# Substitutions in a nanobody modelled against NrdH-redoxin

The target was NrdH-redoxin from Bacillales.

Target sequence: MKPSVKIYTISTCSDCHQAKRYFKEHQIDFIEYNCEDNPEYAEEVLRLTGMQTVPTIVIDDQVFVGFADNFKEITALLG

Starting nanobody, numbered sequentially along the chain: QVQLVESGGGLVQAGDSLRVSCAGSGFISSFDYVGWFRQAPGKEREFVASINRGGTTFYADSVRGRFTISRDNAESMMYLQMNSLKPEDTAVYYCAAWSLIPTRGGSVTFLFYWGQGTQVTVSS

Folding the sequences together gives this model.
Amino acid sequence: MKPSVKIYTISTCSDCHQAKRYFKEHQIDFIEYNCEDNPEYAEEVLRLTGMQTVPTIVIDDQVFVGFADNFKEITALLG
Amino acid sequence: QVQLVESGGGLVQAGDSLRVSCAGSGFISSFDYVGWFRQAPGKEREFVASINRGGTTFYADSVRGRFTISRDNAESMMYLQMNSLKPEDTAVYYCAAWSLIPTRGGSVTFLFYWGQGTQVTVSS
Repeated sequence: MKPSVKIYTISTCSDCHQAKRYFKEHQIDFIEYNCEDNPEYAEEVLRLTGMQTVPTIVIDDQVFVGFADNFKEITALLG
Repeated sequence: QVQLVESGGGLVQAGDSLRVSCAGSGFISSFDYVGWFRQAPGKEREFVASINRGGTTFYADSVRGRFTISRDNAESMMYLQMNSLKPEDTAVYYCAAWSLIPTRGGSVTFLFYWGQGTQVTVSS
């Protein structure tokens, strides 16, 4: 069963780009929420994590702040 | 230190217009974004409108076409013109300014500054 993947981003965030590159290269479907276009997504990140930091990655019910910092656990979940 | 002070709130009837203002005690033009949020009783604070450093405006779907954000950088003022007001628009309206701060590892954090709020009440 494929996991649900959501990512909160901005366009100039290099860690965000690295996460999306990984998802695309490994054919992982994801939904992107661009926080520049809708700052309410930054409020949602605050509610999810206690911080307003992107990328924030939600895999099913697990929440990760940062892609590089969580690379091992994220890739273990997604394969 | 950044201080934001709202004014212009009040009681109006459905269909009326109202303009709220925000005075910044510094260089509001130095933020990546300035804008408005609102909070109705018992609800979470929600985004209303913003304008970025380049002048591009953003609106929540619930207010698009009815509300207009503008700013006057020379006077450090920001305005929200609210037309065709509905009872659902009743809330405390907060002026905000925020910037996108790069962090270690390529992440980015949002840094917000908030005003104290002004009450807008729309009766039916």

All structures and binding effects here were computed, and none was measured experimentally.

## 1. G105H and F110I

The model said that G105H with F110I, both in CDR3, weakened the interface. The binder's G105 had only grazed the target's D15, but F110 had rested against target residues I10, C35, A42, Q52 and V54 and made a backbone hydrogen bond to Q52. The variant could not be placed reliably. Isoleucine may have filled this largely nonpolar patch poorly, though G105H could also have been responsible. The starting design remained the current lead.

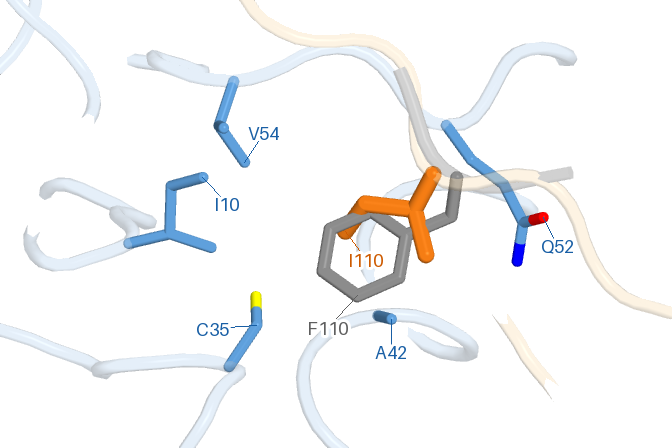
F110I, with the old side chain gray, the new one orange, and target residues I10, C35, A42, Q52 and V54 blue. Dashes in these pictures mark polar contacts in a single prediction; some don't hold up in repeat predictions, and the text doesn't count them.

## 2. S50L

The predicted effect of S50L, in CDR2, was strongly negative. Serine had lightly brushed the target's P39, and with leucine no dependable binding arrangement emerged. The position may have had little room for a larger side chain. The substitution was dropped.

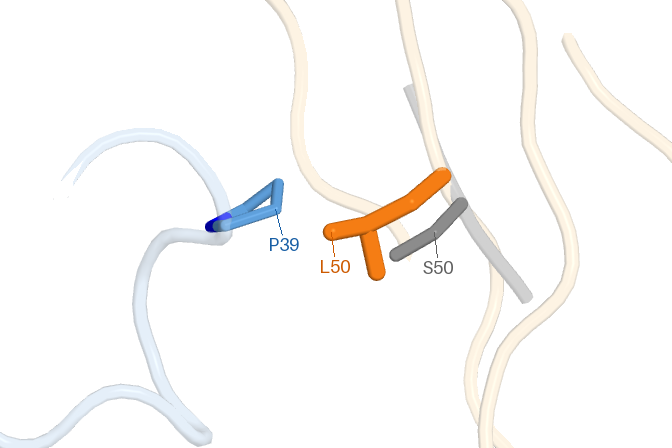
S50L beside target residue P39.

## 3. S107H

S107H was made in CDR3, and predicted binding improved. Serine had only skimmed the target around D15, T53, P55 and G66. Histidine settled against those residues and hydrogen-bonded to D15. Its ring probably filled unused space while offering the acidic side chain a polar partner. This variant became the current lead.

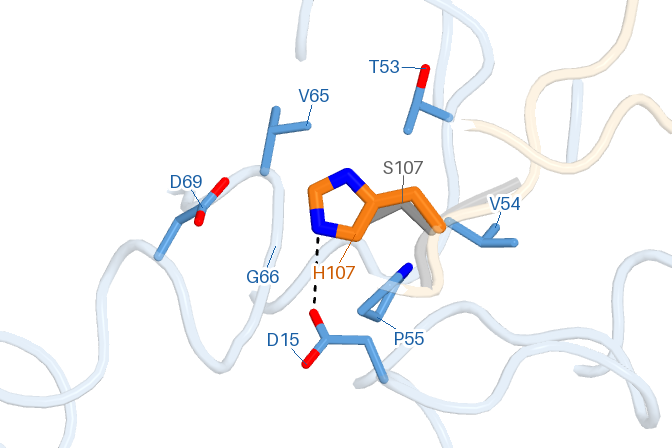
S107H among target residues D15, T53, P55 and G66.

## 4. I28L and F58Q

All told, the I28L and F58Q variant was predicted to bind more strongly. Position 28, in CDR1, made no lasting target contact with either residue. In CDR2, F58 had leaned on the target's N38, whereas Q58 hydrogen-bonded to the backbone of target residues E36 and D37. An amide suits such exposed backbone, making F58Q the likelier contributor, although it was not tested alone. Both substitutions were carried forward.

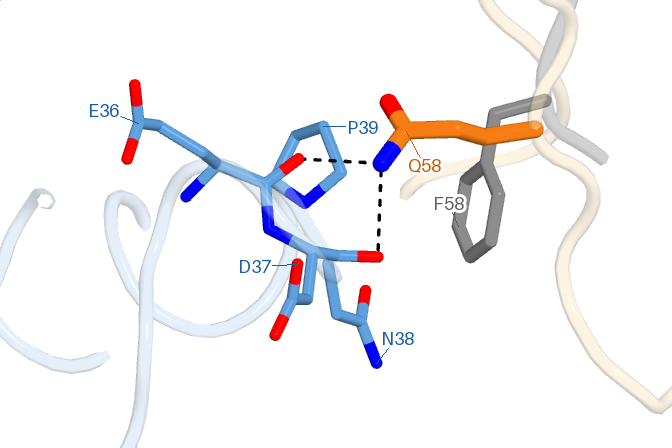
F58Q beside target residues E36, D37, N38 and P39.

## 5. Y33S and F112G

With the current lead as the baseline, Y33S and F112G sharply lowered predicted affinity. Y33, in CDR1, had been in faint contact with the target's E36, and F112, in CDR3, had lain against the target's Q52. The variant's placement was uncertain. Removing both rings may have cost contact surface or loop support, and neither substitution was kept.

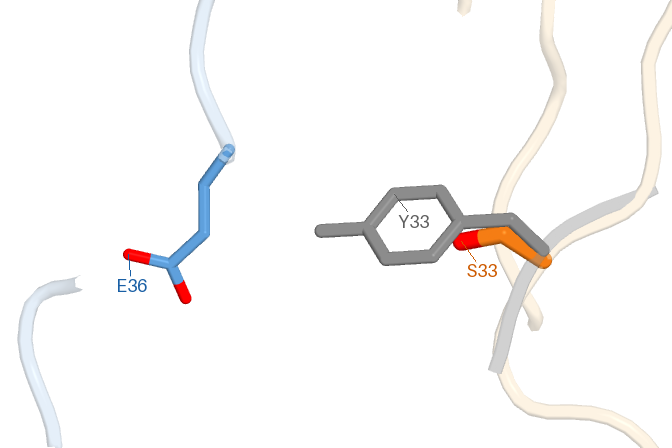
Y33S near target residue E36, with the variant overlaid on the earlier design's pose.

## 6. V108Q and T109Q

Where V108Q and T109Q were made in CDR3, modelled affinity fell steeply. V108 had nestled against the target's I10 and C13 and made a backbone hydrogen bond to V54, while T109 had hydrogen-bonded to the target's T53. No trustworthy complex emerged. Long, polar glutamines may have fitted this closely held stretch badly, and the current lead stood.

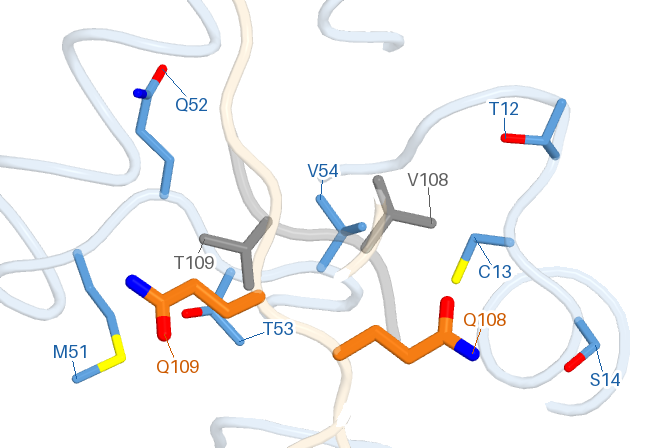
V108Q and T109Q near target residues C13, Q52, T53 and V54.

## 7. T109H and F112Y

The model said that T109H with F112Y strengthened the interface. H109 kept threonine's hydrogen bond to the target's T53 and added one to the backbone of Q52. Y112 lay against the target's Q52 as phenylalanine had, while the binder's L100 lost contact with the target's E36. Histidine's longer reach plausibly helped, though the tyrosine hydroxyl may have contributed too. Both substitutions entered the current lead.

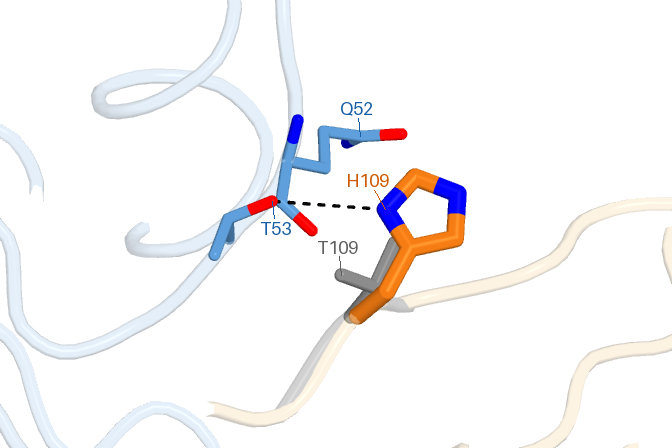
T109H beside target residues Q52 and T53.

## 8. S50N

The computed effect of S50N on binding was markedly negative. Asparagine grazed the target's D37 instead of P39, and the framework contacts rearranged. The binder's F37 moved from the target's E43 to P39, and R45 gained a salt bridge to the target's E40. Meanwhile binder E44 and F47 lost their contacts with target R47 and P39, respectively. As with leucine, extra bulk seemed poorly tolerated, and serine stayed.

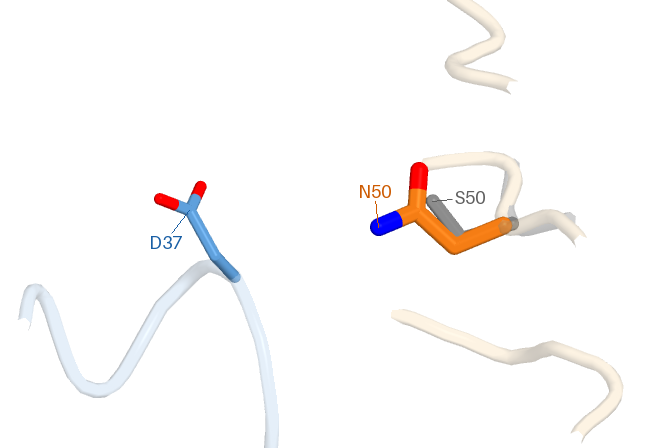
S50N near target residue D37, with the old binder overlaid on the new pose.

## 9. Q58E and G105Y

Q58E and G105Y were introduced together, and predicted binding declined sharply. Q58 had touched the target's P39 and hydrogen-bonded to the backbone of E36 and D37. Glutamate cannot normally donate such bonds and would bring negative charge to an acidic loop, while tyrosine added bulk near the target's D15. The variant had no reliable placement to check either explanation against, and it was discarded.

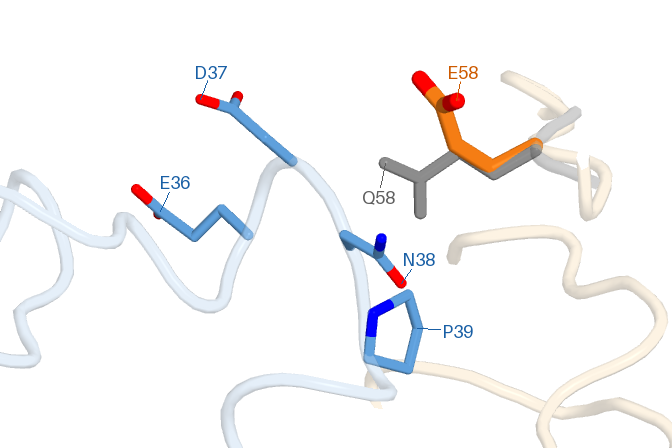
Q58E beside target residues E36, D37, N38 and P39.

## 10. Q58Y and H109T

All told, the Q58Y and H109T variant was expected to bind far more weakly. Y58 lay along the target's D37, N38 and P39 and hydrogen-bonded to N38, but gave up glutamine's bonds to the backbone. T109 still bonded to the target's T53 but no longer to the backbone of Q52. The binder's F47 also lost its backbone hydrogen bond to the target's E40. The new ring contacts apparently could not make up for these losses, so the current lead was retained.

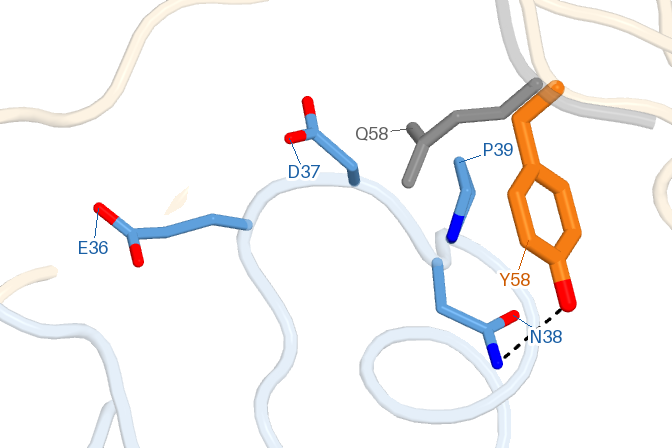
Q58Y beside target residues E36, D37, N38 and P39.

## 11. S50T and F110Q

Relative to the current lead, S50T with F110Q greatly lowered predicted affinity. Threonine enlarged the serine near the target's P39, and glutamine put a polar group where F110 had covered the target's I10, C35, A42 and V54. Either could have explained why the model found no convincing complex. Neither was carried forward.

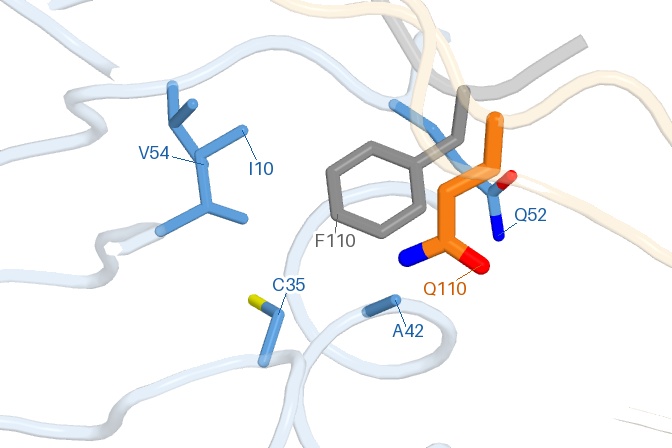
F110Q among target residues I10, C35, A42, Q52 and V54.

## 12. H107F

Where H107F was made, computed affinity dropped a long way. Phenylalanine touched the target's M51 and T53, abandoning histidine's contacts with D15, P55 and G66. The whole binder shifted, breaking the salt bridge between its R45 and the target's E43. A ring alone therefore seemed insufficient, probably because phenylalanine could not hydrogen-bond to D15. Histidine stayed.

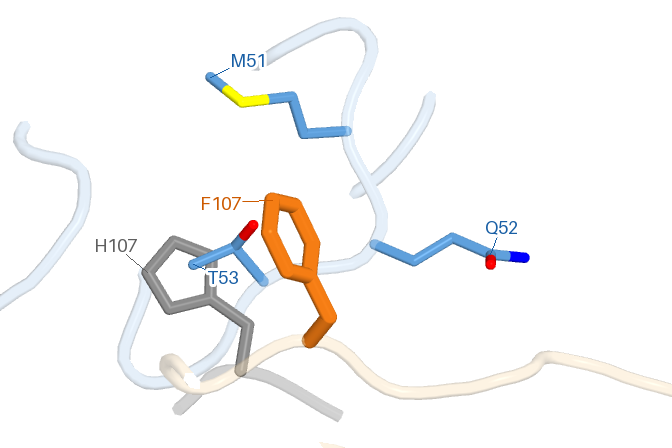
H107F near target residues M51, Q52 and T53, with the old binder overlaid on the new pose.

## 13. S50V and Y112F

The model said that S50V with Y112F greatly weakened the interface. V50 brushed the target's P39 as serine had, and F112 still lay against the target's Q52, although the binder's Q58 lost contact with P39. These small contact differences did not explain so large a decline. The pair was rejected.

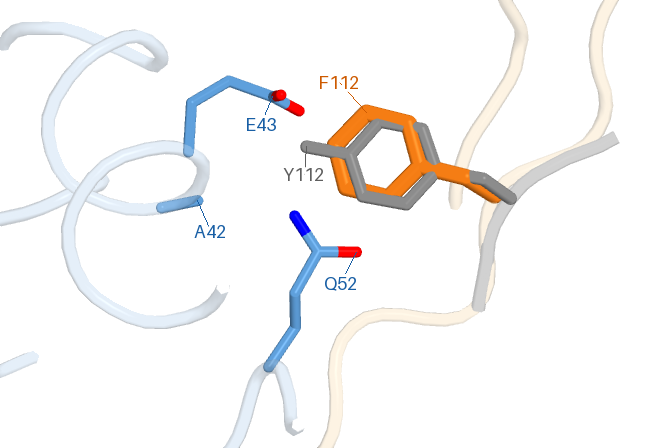
Y112F near target residues A42, E43 and Q52.

## 14. G105K and Y112F

The predicted effect of G105K with Y112F was strongly negative. Where glycine had grazed the target's D15, lysine reached D69 and formed a salt bridge. F112 kept its contact with the target's Q52, and the binder's Q58 again left the target's P39. Y112F was shared with the previous step, hinting that the hydroxyl mattered, but losing glycine's backbone freedom could also have hurt. The current lead was unchanged.

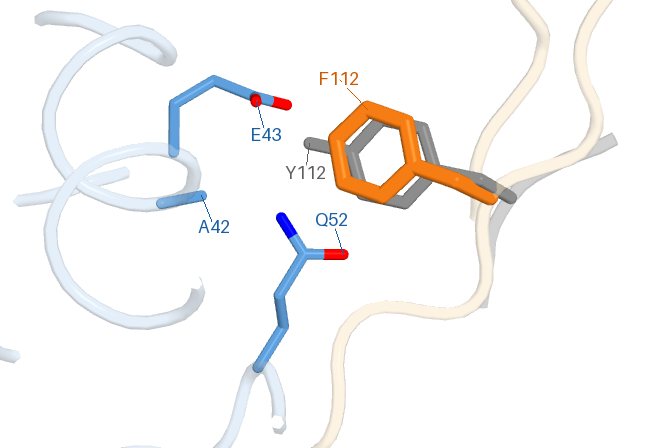
Y112F shown with target residues A42, E43 and Q52.

## 15. L100K and G106V

CDR3 received L100K and G106V, and the predicted outcome was a large decline. L100 had rested on the target's I10, and G106 had made backbone hydrogen bonds to the target's S14 and D15. The variant's position could not be established. Lysine may have suited the nonpolar contact poorly, or branched valine may have obstructed the close backbone approach. Both were dropped.

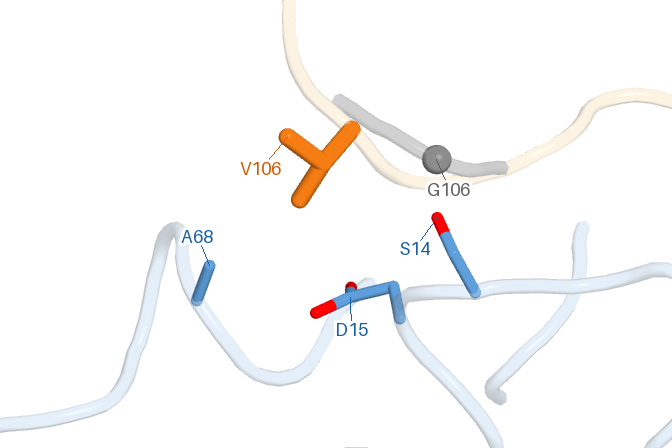
G106V near target residues S14, D15 and A68.

## 16. F110K

All told, the F110K variant was predicted to bind much more weakly. It swapped the ring covering the target's I10, C35, A42 and V54 for a flexible, charged chain, and no credible arrangement was found. As a lone substitution, it showed that position 110 mattered in the model, probably because burying a charge on this patch was costly. Phenylalanine was retained.

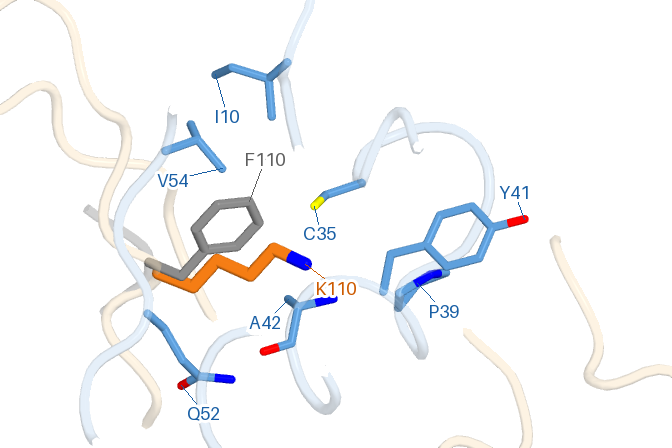
F110K among target residues I10, C35, A42, Q52 and V54, with the variant overlaid on the earlier design's pose.

## 17. H107K and V108S

Against the current lead, H107K with V108S lowered modelled affinity substantially. K107 touched the same target residues as histidine but traded the D15 hydrogen bond for a salt bridge with D69. S108 kept the backbone bond to the target's V54 yet lost valine's contacts with I10 and C13. The salt bridge apparently did not compensate, and the pair was set aside.

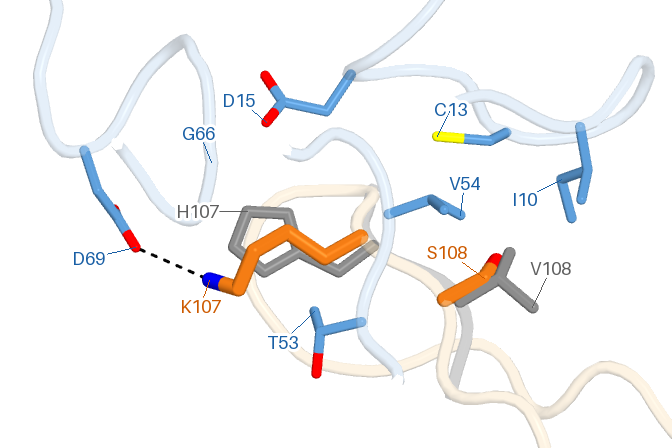
H107K and V108S among target residues I10, C13, D15, V54 and D69.

## 18. G106L and V108M

Where G106L and V108M were made, predicted affinity fell sharply. The binder shifted and CDR3 changed partners. L106 bonded to the backbone of the target's V54 instead of S14 and D15, while M108 bonded to the backbone of the target's Q52 instead of V54 and left C13. The salt bridge from binder R45 to target E43 also broke. The larger side chains seemed to push the loop out of register, and neither was kept.

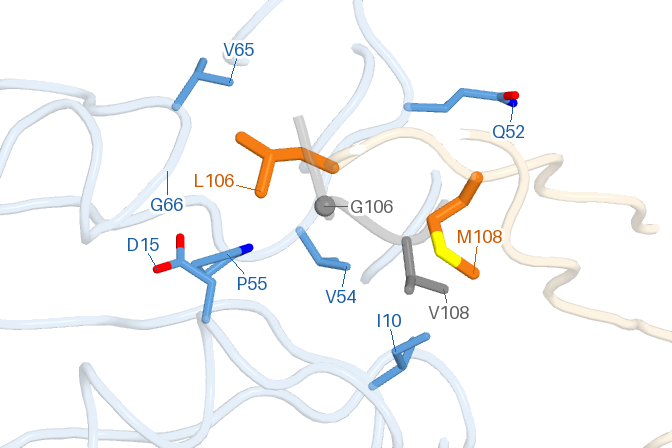
G106L and V108M near target residues I10, D15, Q52 and V54, with the old binder overlaid on the new pose.

## 19. L100F and V108A

The model said that L100F with V108A weakened the interface. F100 extended leucine's contact with the target's I10 to C35 and E36. A108 kept the target's I10 and the backbone bond to V54 but lost C13. The binder shifted, separating its F37, E44 and F47 from the target's E43, R47 and P39, respectively. The added local contact apparently did not offset these losses, and the current lead stood.

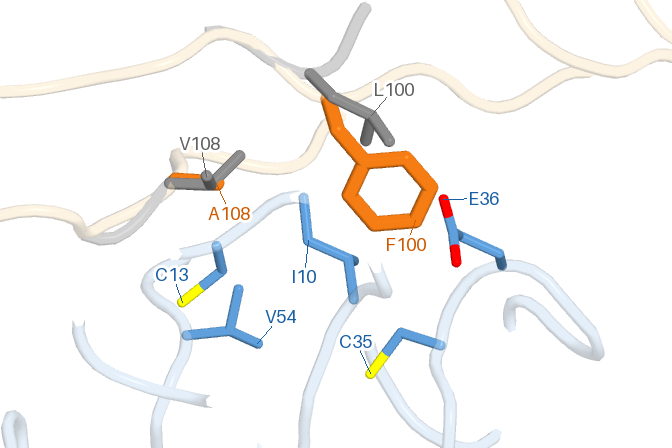
L100F and V108A among target residues I10, C13, C35, E36 and V54.

## The final design

The best design was the one from step 7, carrying I28L, F58Q, S107H, T109H and F112Y. It was predicted to bind far better than the starting nanobody, with a confidently modelled interface.

Final sequence: QVQLVESGGGLVQAGDSLRVSCAGSGFLSSFDYVGWFRQAPGKEREFVASINRGGTTQYADSVRGRFTISRDNAESMMYLQMNSLKPEDTAVYYCAAWSLIPTRGGHVHFLYYWGQGTQVTVSS

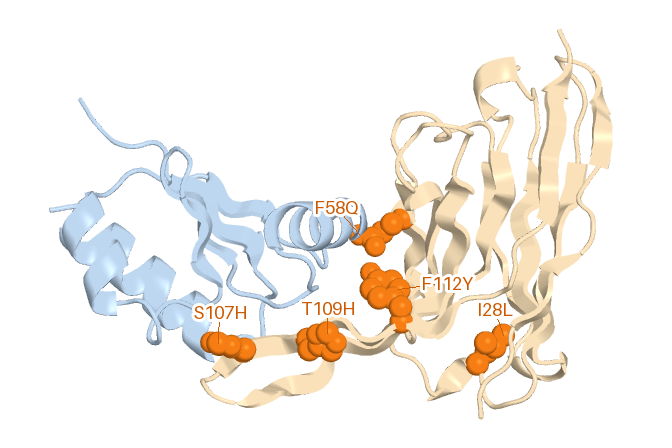
The final complex, with the target pale blue, the binder pale orange and the substituted side chains as orange spheres.

## What the predictions favored against this target

The predictions favored a CDR3 held closely against the target's backbone, with G106 bonding to target S14 and D15, V108 to target V54, and F110 to target Q52. The preferred side chains were glycine at binder position 106, a compact nonpolar one at 108 and an aromatic ring at 110, with L100 also covering the target's I10. Histidine suited 107, where it combined shape with a hydrogen bond to the target's D15. H109 and Y112 were favored together beside the target's Q52 and T53.

Outside CDR3, the predictions favored a neutral amide at binder position 58, facing the target's E36 and D37 backbone, and a small serine at 50. They also favored preserving the framework contacts of F37, E44, R45 and F47 with the target's helix around P39 to R47.

The clearest things to avoid were leucine or asparagine at 50, phenylalanine at 107 and lysine at 110, each unfavorable alone. Replacing G105, G106 or V108 always accompanied a predicted decline, though only in paired substitutions. Neither variant that gained a salt bridge to the target's D69 was favored.